The target is an Lrp/AsnC family transcriptional regulator from Natronoarchaeum.

Target sequence: MRRIQTKRLFSRHPYDHYRMPPENLDELDRKILRALADDARNVTTEEIADQVGLASSTVAARINDLEEDGVVDGYAPMIDYRQAGFDPHMILFGTAIDDEFSVEDTLAVDGVTCVRRLATDEENVLIELVAASQEEIERRLDALDEQGLEITRTEVLREEAAQPLGGFGDDPE

Starting minibinder: PSEVRRRIERRARRLMRMAREFLRDPELRNDPRERVIIRFALILEDWAARRHGADEDLRREVEALIEALRR

The predicted pose of the binder on its target:
């Protein structure tokens, strides 16, 4: 039985048959993605339909297709961790130790918000971590040290800004 | 290994300088956000220093600054 990651399960079902990704997103798909990126929590299919000039049922079907195809991988709030009491947000770099390292297992460690593997042979794992105390930091770092990676660089975030699409879907030809 | 340790020691010394400058500045040292940032940066570097065998005197100085930044 494959390991199931809790944070990604509601966006993908690991026991479903793998669906072949669409070869290309069309202009409608990109506009839908832009509308979702702007306000997924409050936007309605009617509002998207008005923006793209189509029937609401057509937009709903396209959104379902994007979700089933895995293009829309899930929905989550963007969190300001300082306001949520997990300040500061920290970034760690480590080197994966052959065959011992798992992205999924590492993501499951308390306080880890993101794990990325990088295309290089040293410092090739990036981990984002939150904690509220020295005790939590040290405990969580010790747990990460057990994940088949050697942590060699640590940073504290001063500031961040993120935008999911950055202009995707509003490119007029 | 020894290259990683040397890098960690250099970064620890830079963070210690930042912490001492912060503590000496009467306007900065009352900034709770900056205090937490510097303190957490020292905590992370101290952990890495212990894991990579950094100089014990350096680690002791870092620990003293972590405590000095506690509020």
């Amino acid at each position: 039985m494959r390991r199931i990651q809790t944070k990604r399960l509601f966006s993908r079902h690991p026991y479903d048959h793998y669906r072949m990704p669409p070869e290309n997103l069309d202009e409608l798909d990109r506009k839908i993605l832009r509308a979702l990126a702007d306000d997924a929590r409050n936007v309605t299919t009617e509002e998207i339909a008005d923006q793209v000039g189509l029937a609401s049922s057509t937009v709903a079907a396209r959104i379902n297709d994007l979700e089933e195809d895995g293009v829309v991988d899930g929905y989550a709030p963007m969190i300001d961790y300082r306001q949520a009491g997990f300040d500061p947000h920290m970034i760690l770099f480590g080197t994966a130790i052959d065959d011992e390292f798992s992205v999924e297992d590492t993501l499951a460690v308390d306080g880890v918000t993101c794990v990325r593997r990088l295309a290089t042979d040293e410092e090739n794992v990036l981990i984002e971590l939150v904690a509220a105390s020295q005790e939590e930091i040290e405990r969580r770092l010790d747990a990460l040290d057990e994940q088949g990676l050697e942590i060699t660089r640590t940073e504290v975030l001063r500031e961040e800004a993120a935008q999911p699409l950055g202009g995707f879907g509003d490119d007029p030809e | 290994p020894s290259e990683v340790r040397r890098r960690i020691e250099r970064r620890a010394r830079r963070l210690m300088r930042m912490a001492r400058e912060f503590l000496r500045d009467p306007e900065l040292r009352n900034d709770p956000r900056e205090r937490v940032i510097i303190r957490f940066a020292l905590i992370l570097e101290d952990w890495a220093a212990r894991r990579h065998g950094a100089d014990e005197d350096l680690r002791r100085e870092v620990e003293a600054l972590i405590e000095a930044l506690r509020r």

All structures here are computed, and each change in binding reflects how a structure prediction model scores the variant's interface, not a measurement.

## Positions 11 and 44

What happens when the binder changes R to K at position 11 and L to G at position 44? The modelled interface improves, and this variant becomes the parent.

On the binder's first helix, K11 keeps the arginine's salt bridge to target E155 and its hydrogen bond to the backbone of T154, but sheds a close approach to the positive R153. On the second helix, L44 lay against target M90, L141 and T154, whereas glycine only grazes M90 and T154. Less charge repulsion or less crowding could explain the gain, but neither edit is tested alone.

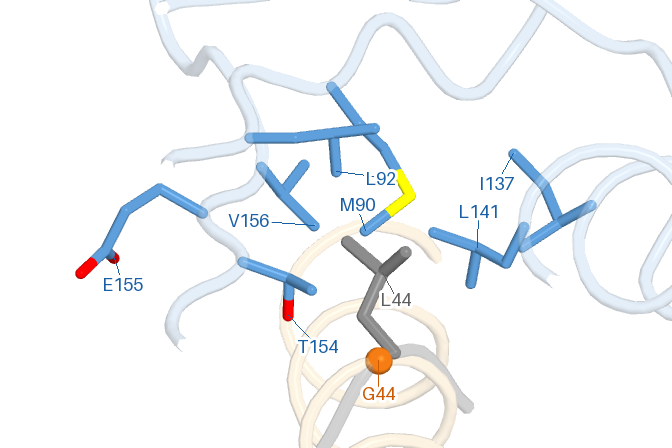
L to G at position 44 near target M90, L141 and T154, with the old side chain in gray, the new residue in orange and the target in blue. Throughout, dashed lines are the polar contacts of just the one model drawn; some don't hold up in repeat predictions, and the text doesn't count them.

## Position 40

How does the binder take F to H at position 40? Predicted binding is essentially unchanged, so the parent stays.

This second-helix phenylalanine rests on target P88, S133, Q134 and I137. Histidine keeps P88 and I137 and trades the others for D87, with small shifts in neighbouring contacts. A flat ring, even a smaller and more polar one, seems able to cover this patch.

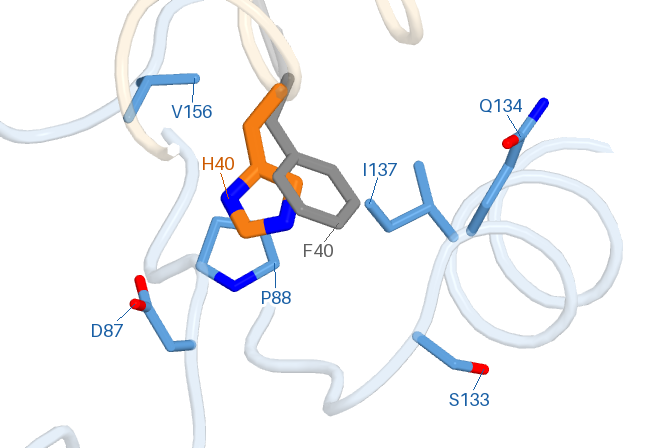
F to H at position 40, with target D87, P88, S133, Q134 and I137.

## Position 34

Does E to D at position 34 make a difference? The variant scores about level with the parent and is not kept.

Both acids reach from the binder's second helix to form a salt bridge with R158, in a target loop. The long, flexible arginine can probably accommodate a partner one carbon shorter.

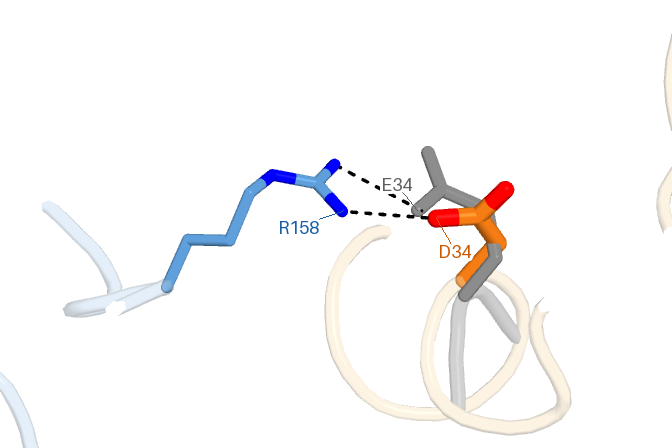
E to D at position 34, beside target R158.

## Position 66

What about I to A at position 66, on the third helix? Predicted binding holds steady, and the parent is retained.

The isoleucine only brushes target Q134, and alanine has no consistent contact with the target. So marginal a touch apparently contributes little.

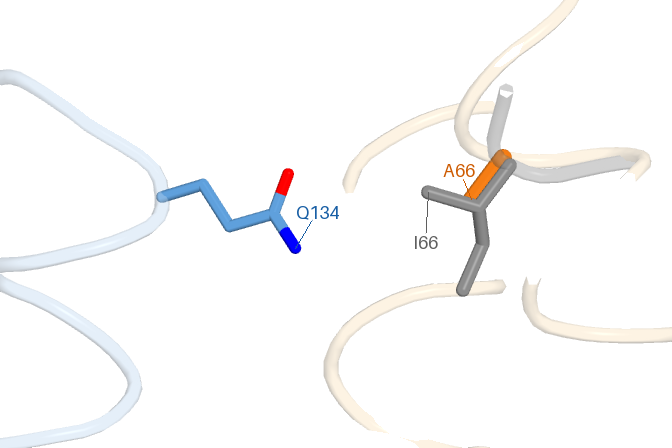
I to A at position 66, near target Q134.

## Position 8

Is there an effect from I to Y at position 8? The modelled interface deteriorates, and the edit is dropped.

Either side chain makes only glancing contact with target T152, so the contacts don't explain the loss. The larger ring may disturb how the binder's first helix sits.

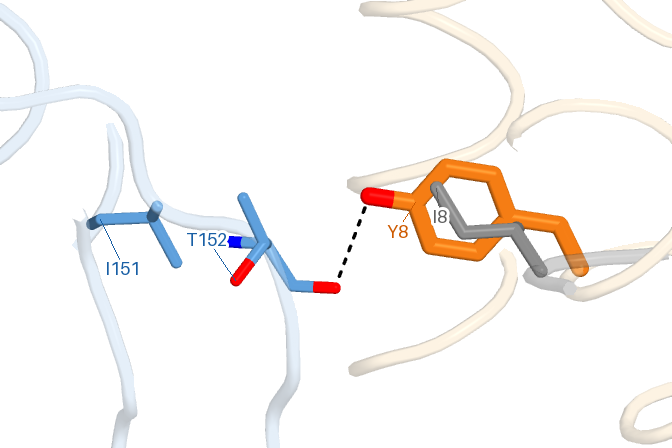
I to Y at position 8, near target I151 and T152.

## Positions 34 and 43

What comes of pairing E to F at position 34 with I to M at position 43? Predicted binding is weaker, so neither edit is carried forward.

Phenylalanine gives up the salt bridge to target R158, though binder D31 forms one instead. M43 extends from target Q134 to I137 and E138. Meanwhile, binder F40 shifts off S133 and I137 toward D87, and binder I37 loses V156. The methionine's wider reach may come at its neighbours' expense, but this pair cannot tell us which edit is responsible.

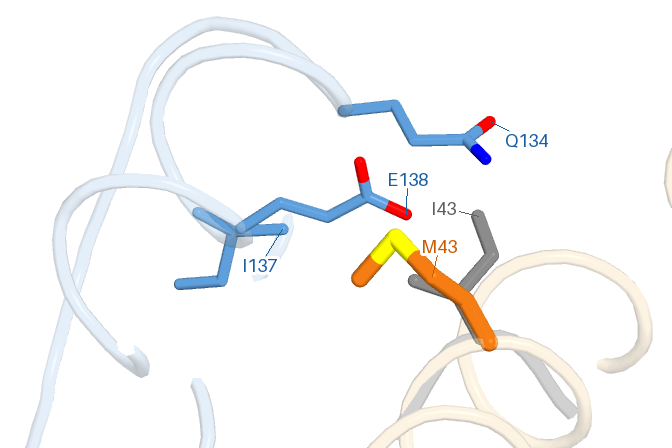
I to M at position 43, with target Q134, I137 and E138.

## Positions 37 and 44

How do I to E at position 37 and G to R at position 44 fare together? The variant is far inferior by the score and is discarded.

The model cannot place the binder with confidence, so only the old contacts can guide us. Binder I37 lay against target V156 and R158, and G44 sat close to M90 and T154. Both edits put charge beside nonpolar target side chains, and arginine adds considerable bulk. Either could be the cause.

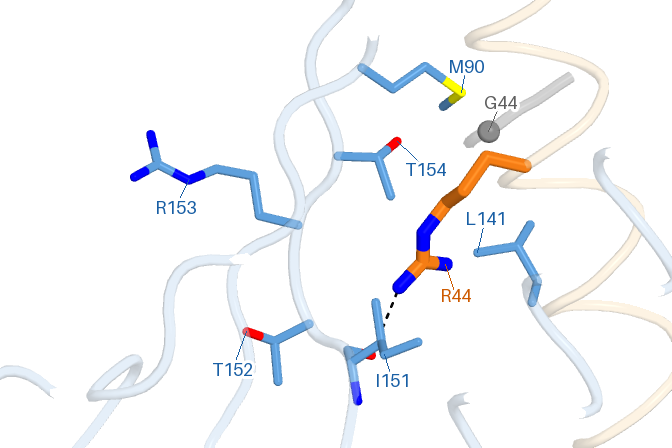
G to R at position 44, with target M90, L141 and T154.

## Positions 11 and 45

What follows from K to V at position 11 with E to D at position 45? Predicted binding is greatly reduced, and the parent stands.

No reliable binding arrangement emerges. Valine cannot supply the lysine's salt bridge to target E155 or its hydrogen bond to the T154 backbone. Binder E45 only skimmed T154, which makes the lysine the likelier loss, although aspartate is also less favourable in a helix and may share the blame.

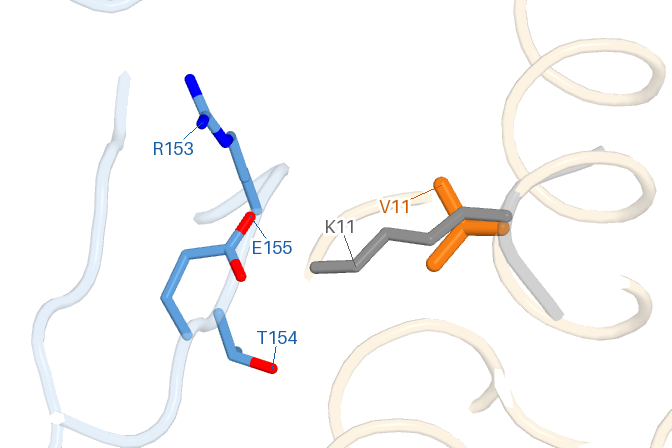
K to V at position 11, laid onto the parent's pose, with target R153, T154 and E155.

## Position 47

What does W to N at position 47 do? This edit is expected to reduce affinity sharply, and it is left behind.

From the binder's second helix, the tryptophan spreads over target L141, D145 and I151 and hydrogen bonds to D142. Asparagine keeps only the contact with L141. The site appears to need what an indole ring offers: a broad nonpolar face with a hydrogen bond donor at its edge.

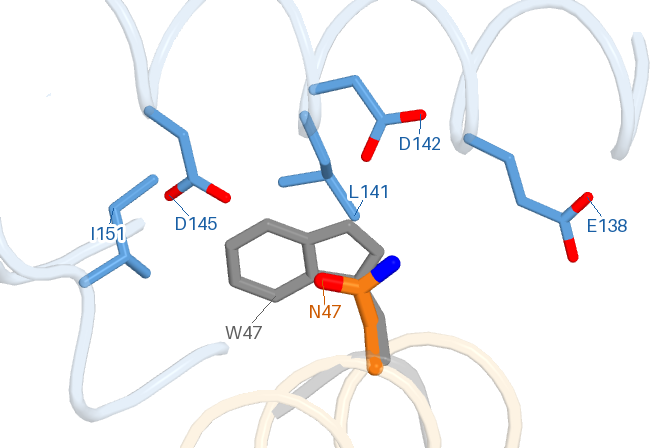
W to N at position 47, among target L141, D142, D145 and I151.

## Positions 7 and 36

And R to D at position 7 together with V to I at position 36? Predicted binding is about the same, leaving the parent in place.

Reversing the charge at position 7 removes a salt bridge to E123, in a target loop. Isoleucine at position 36 touches target D87 more lightly than valine did. Unless the edits offset each other, neither contact matters much here. Exposed salt bridges often add little because water competes for both partners.

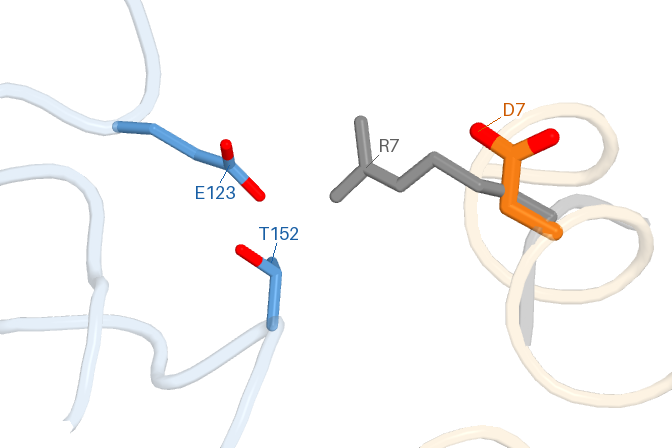
R to D at position 7, with target E123 and T152.

## Position 52

How does H to E at position 52 turn out? The variant is inferior by the score, so the histidine stays.

On the binder's second helix, H52 leans on target E150 and hydrogen bonds to the backbone of I151. Glutamate makes no lasting contact. It lacks a side-chain hydrogen bond donor and is probably also repelled by E150.

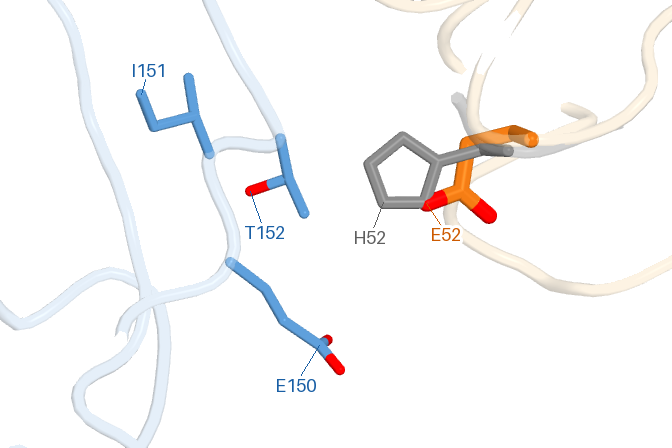
H to E at position 52, beside target E150, I151 and T152.

## Position 43

What does I to M at position 43 do on its own? Predicted binding is reduced, and the parent keeps its isoleucine.

Methionine sits against target Q134 just as isoleucine does, and binder R70 gains a hydrogen bond to that residue, so the contacts offer no clear reason. Methionine's greater flexibility may carry a cost. This edit could by itself account for the earlier loss when it was paired with phenylalanine at position 34.

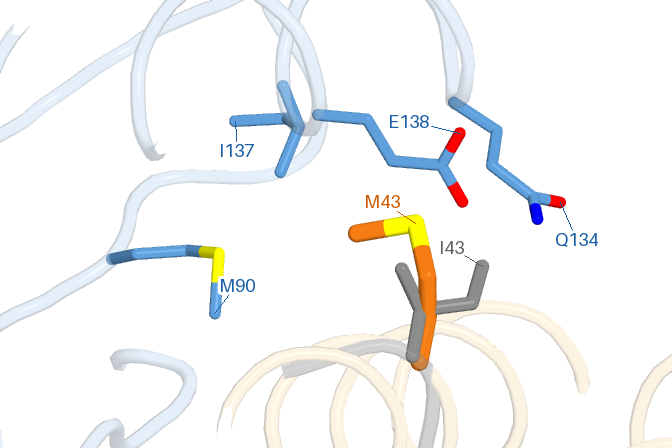
I to M at position 43, with target M90, Q134, I137 and E138.

## Positions 40 and 47

What if F to Y at position 40 accompanies W to N at position 47? The modelled interface deteriorates severely, and both edits are set aside.

Tyrosine preserves the phenylalanine's contacts and adds a hydrogen bond to the backbone of target Q134, while binder R50 gains a salt bridge to D142. N47 again holds only target L141. Since asparagine alone causes a large predicted loss, it probably dominates here. The new polar contacts do not make up for it, and tyrosine's own effect remains unknown.

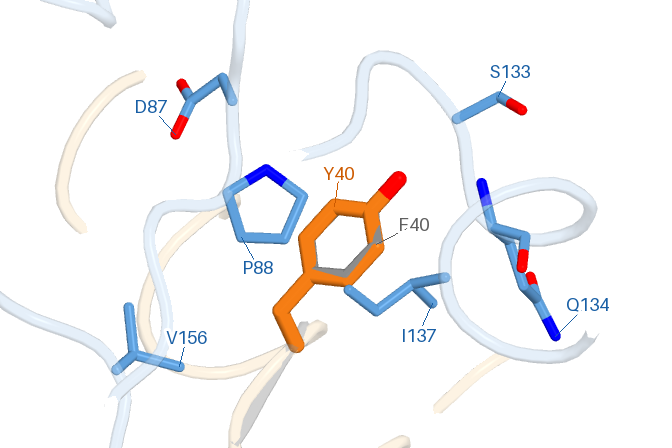
F to Y at position 40, with target P88, S133, Q134 and I137.

## Positions 34 and 40

Where do E to I at position 34 and F to R at position 40 lead? Predicted binding is much weaker, and the variant is not adopted.

The model settles on no trustworthy placement. Isoleucine cannot form the salt bridge to target R158, and arginine replaces the ring over P88 and I137 with a flexible, charged chain. Histidine's neutral result suggests that this patch accepts some polarity in a ring, but the harm cannot be assigned to either edit alone.

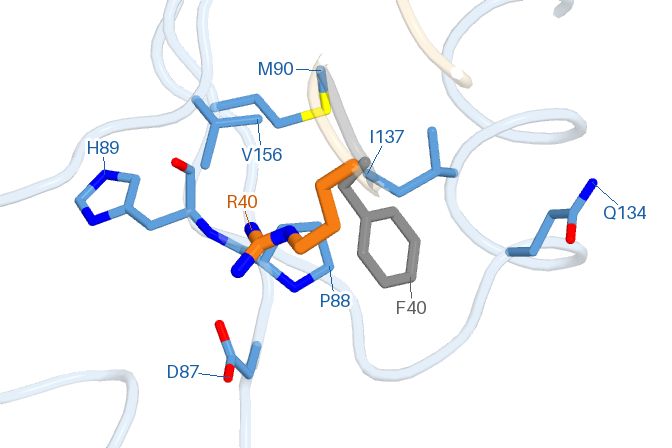
F to R at position 40, laid onto the parent's pose, with target D87, P88, Q134 and I137.

## Position 48

What is the effect of A to L at position 48? The edit is expected to enhance affinity, and the variant becomes the new parent.

Alanine had no sustained contact with the target. Leucine reaches from the binder's second helix to lie along the target strand at I151, T152, R153 and T154, and binder R7 gains a hydrogen bond to the T152 backbone. The larger nonpolar side chain probably fills unused space, one helical turn from G44.

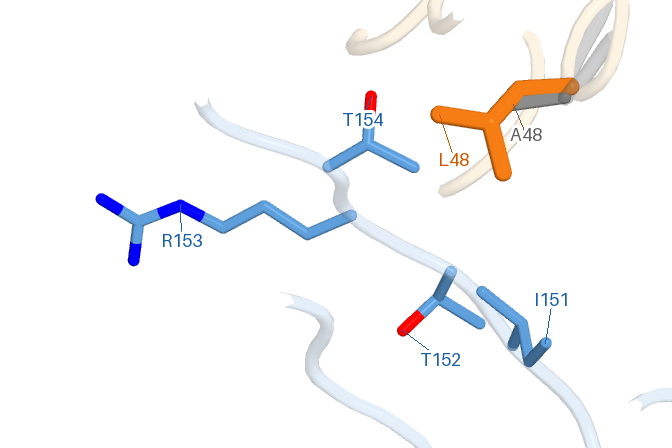
A to L at position 48, along target I151, T152, R153 and T154.

## Position 70

Does R to Y at position 70 change things? Predicted binding hardly moves, so the arginine remains.

R70 makes only faint contact with target Q134, and tyrosine makes none consistently. As with position 66, this part of the binder's third helix seems peripheral to the interface.

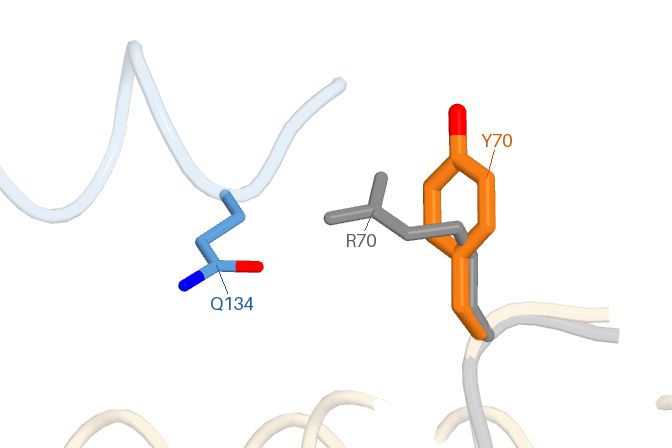
R to Y at position 70, near target Q134.

## What the predictions favor

The best design carries R to K at position 11, L to G at position 44 and A to L at position 48. Its modelled interface is confidently placed and far superior by the score to the starting one.

Its sequence: PSEVRRRIERKARRLMRMAREFLRDPELRNDPRERVIIRFALIGEDWLARRHGADEDLRREVEALIEALRR

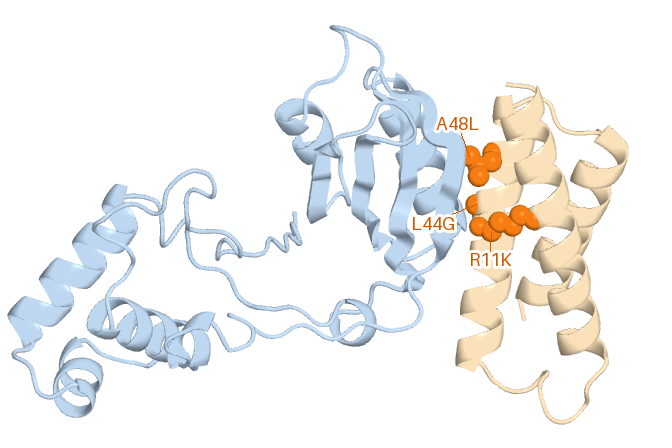
The whole final complex, with the target in pale blue, the binder in pale orange and the side chains that differ from the start as orange spheres.

The predictions favor a binder whose second helix carries most of the interface. The clearest preferences are tryptophan at position 47, covering target L141 and I151 and hydrogen bonding to D142, and leucine at position 48, against the strand from I151 to T154. Histidine suits position 52 beside the target's I151 backbone, and isoleucine beats methionine at position 43. Position 40 accepts either phenylalanine or histidine over target P88 and I137.

Evidence from paired edits is less certain, but it supports lysine at position 11 facing target E155, a nonpolar residue at position 37 against V156, and glycine at position 44. Either acid works at position 34 opposite target R158, while positions 7, 36, 66 and 70 tolerate the replacements tried.

The models argue against shrinking W47 to a small polar residue, placing an acid at position 52 beside target E150, or putting tyrosine at position 8. Charged residues at binder positions 37, 40 and 44 are also suspect, since each appears in a variant that loses a well-defined pose.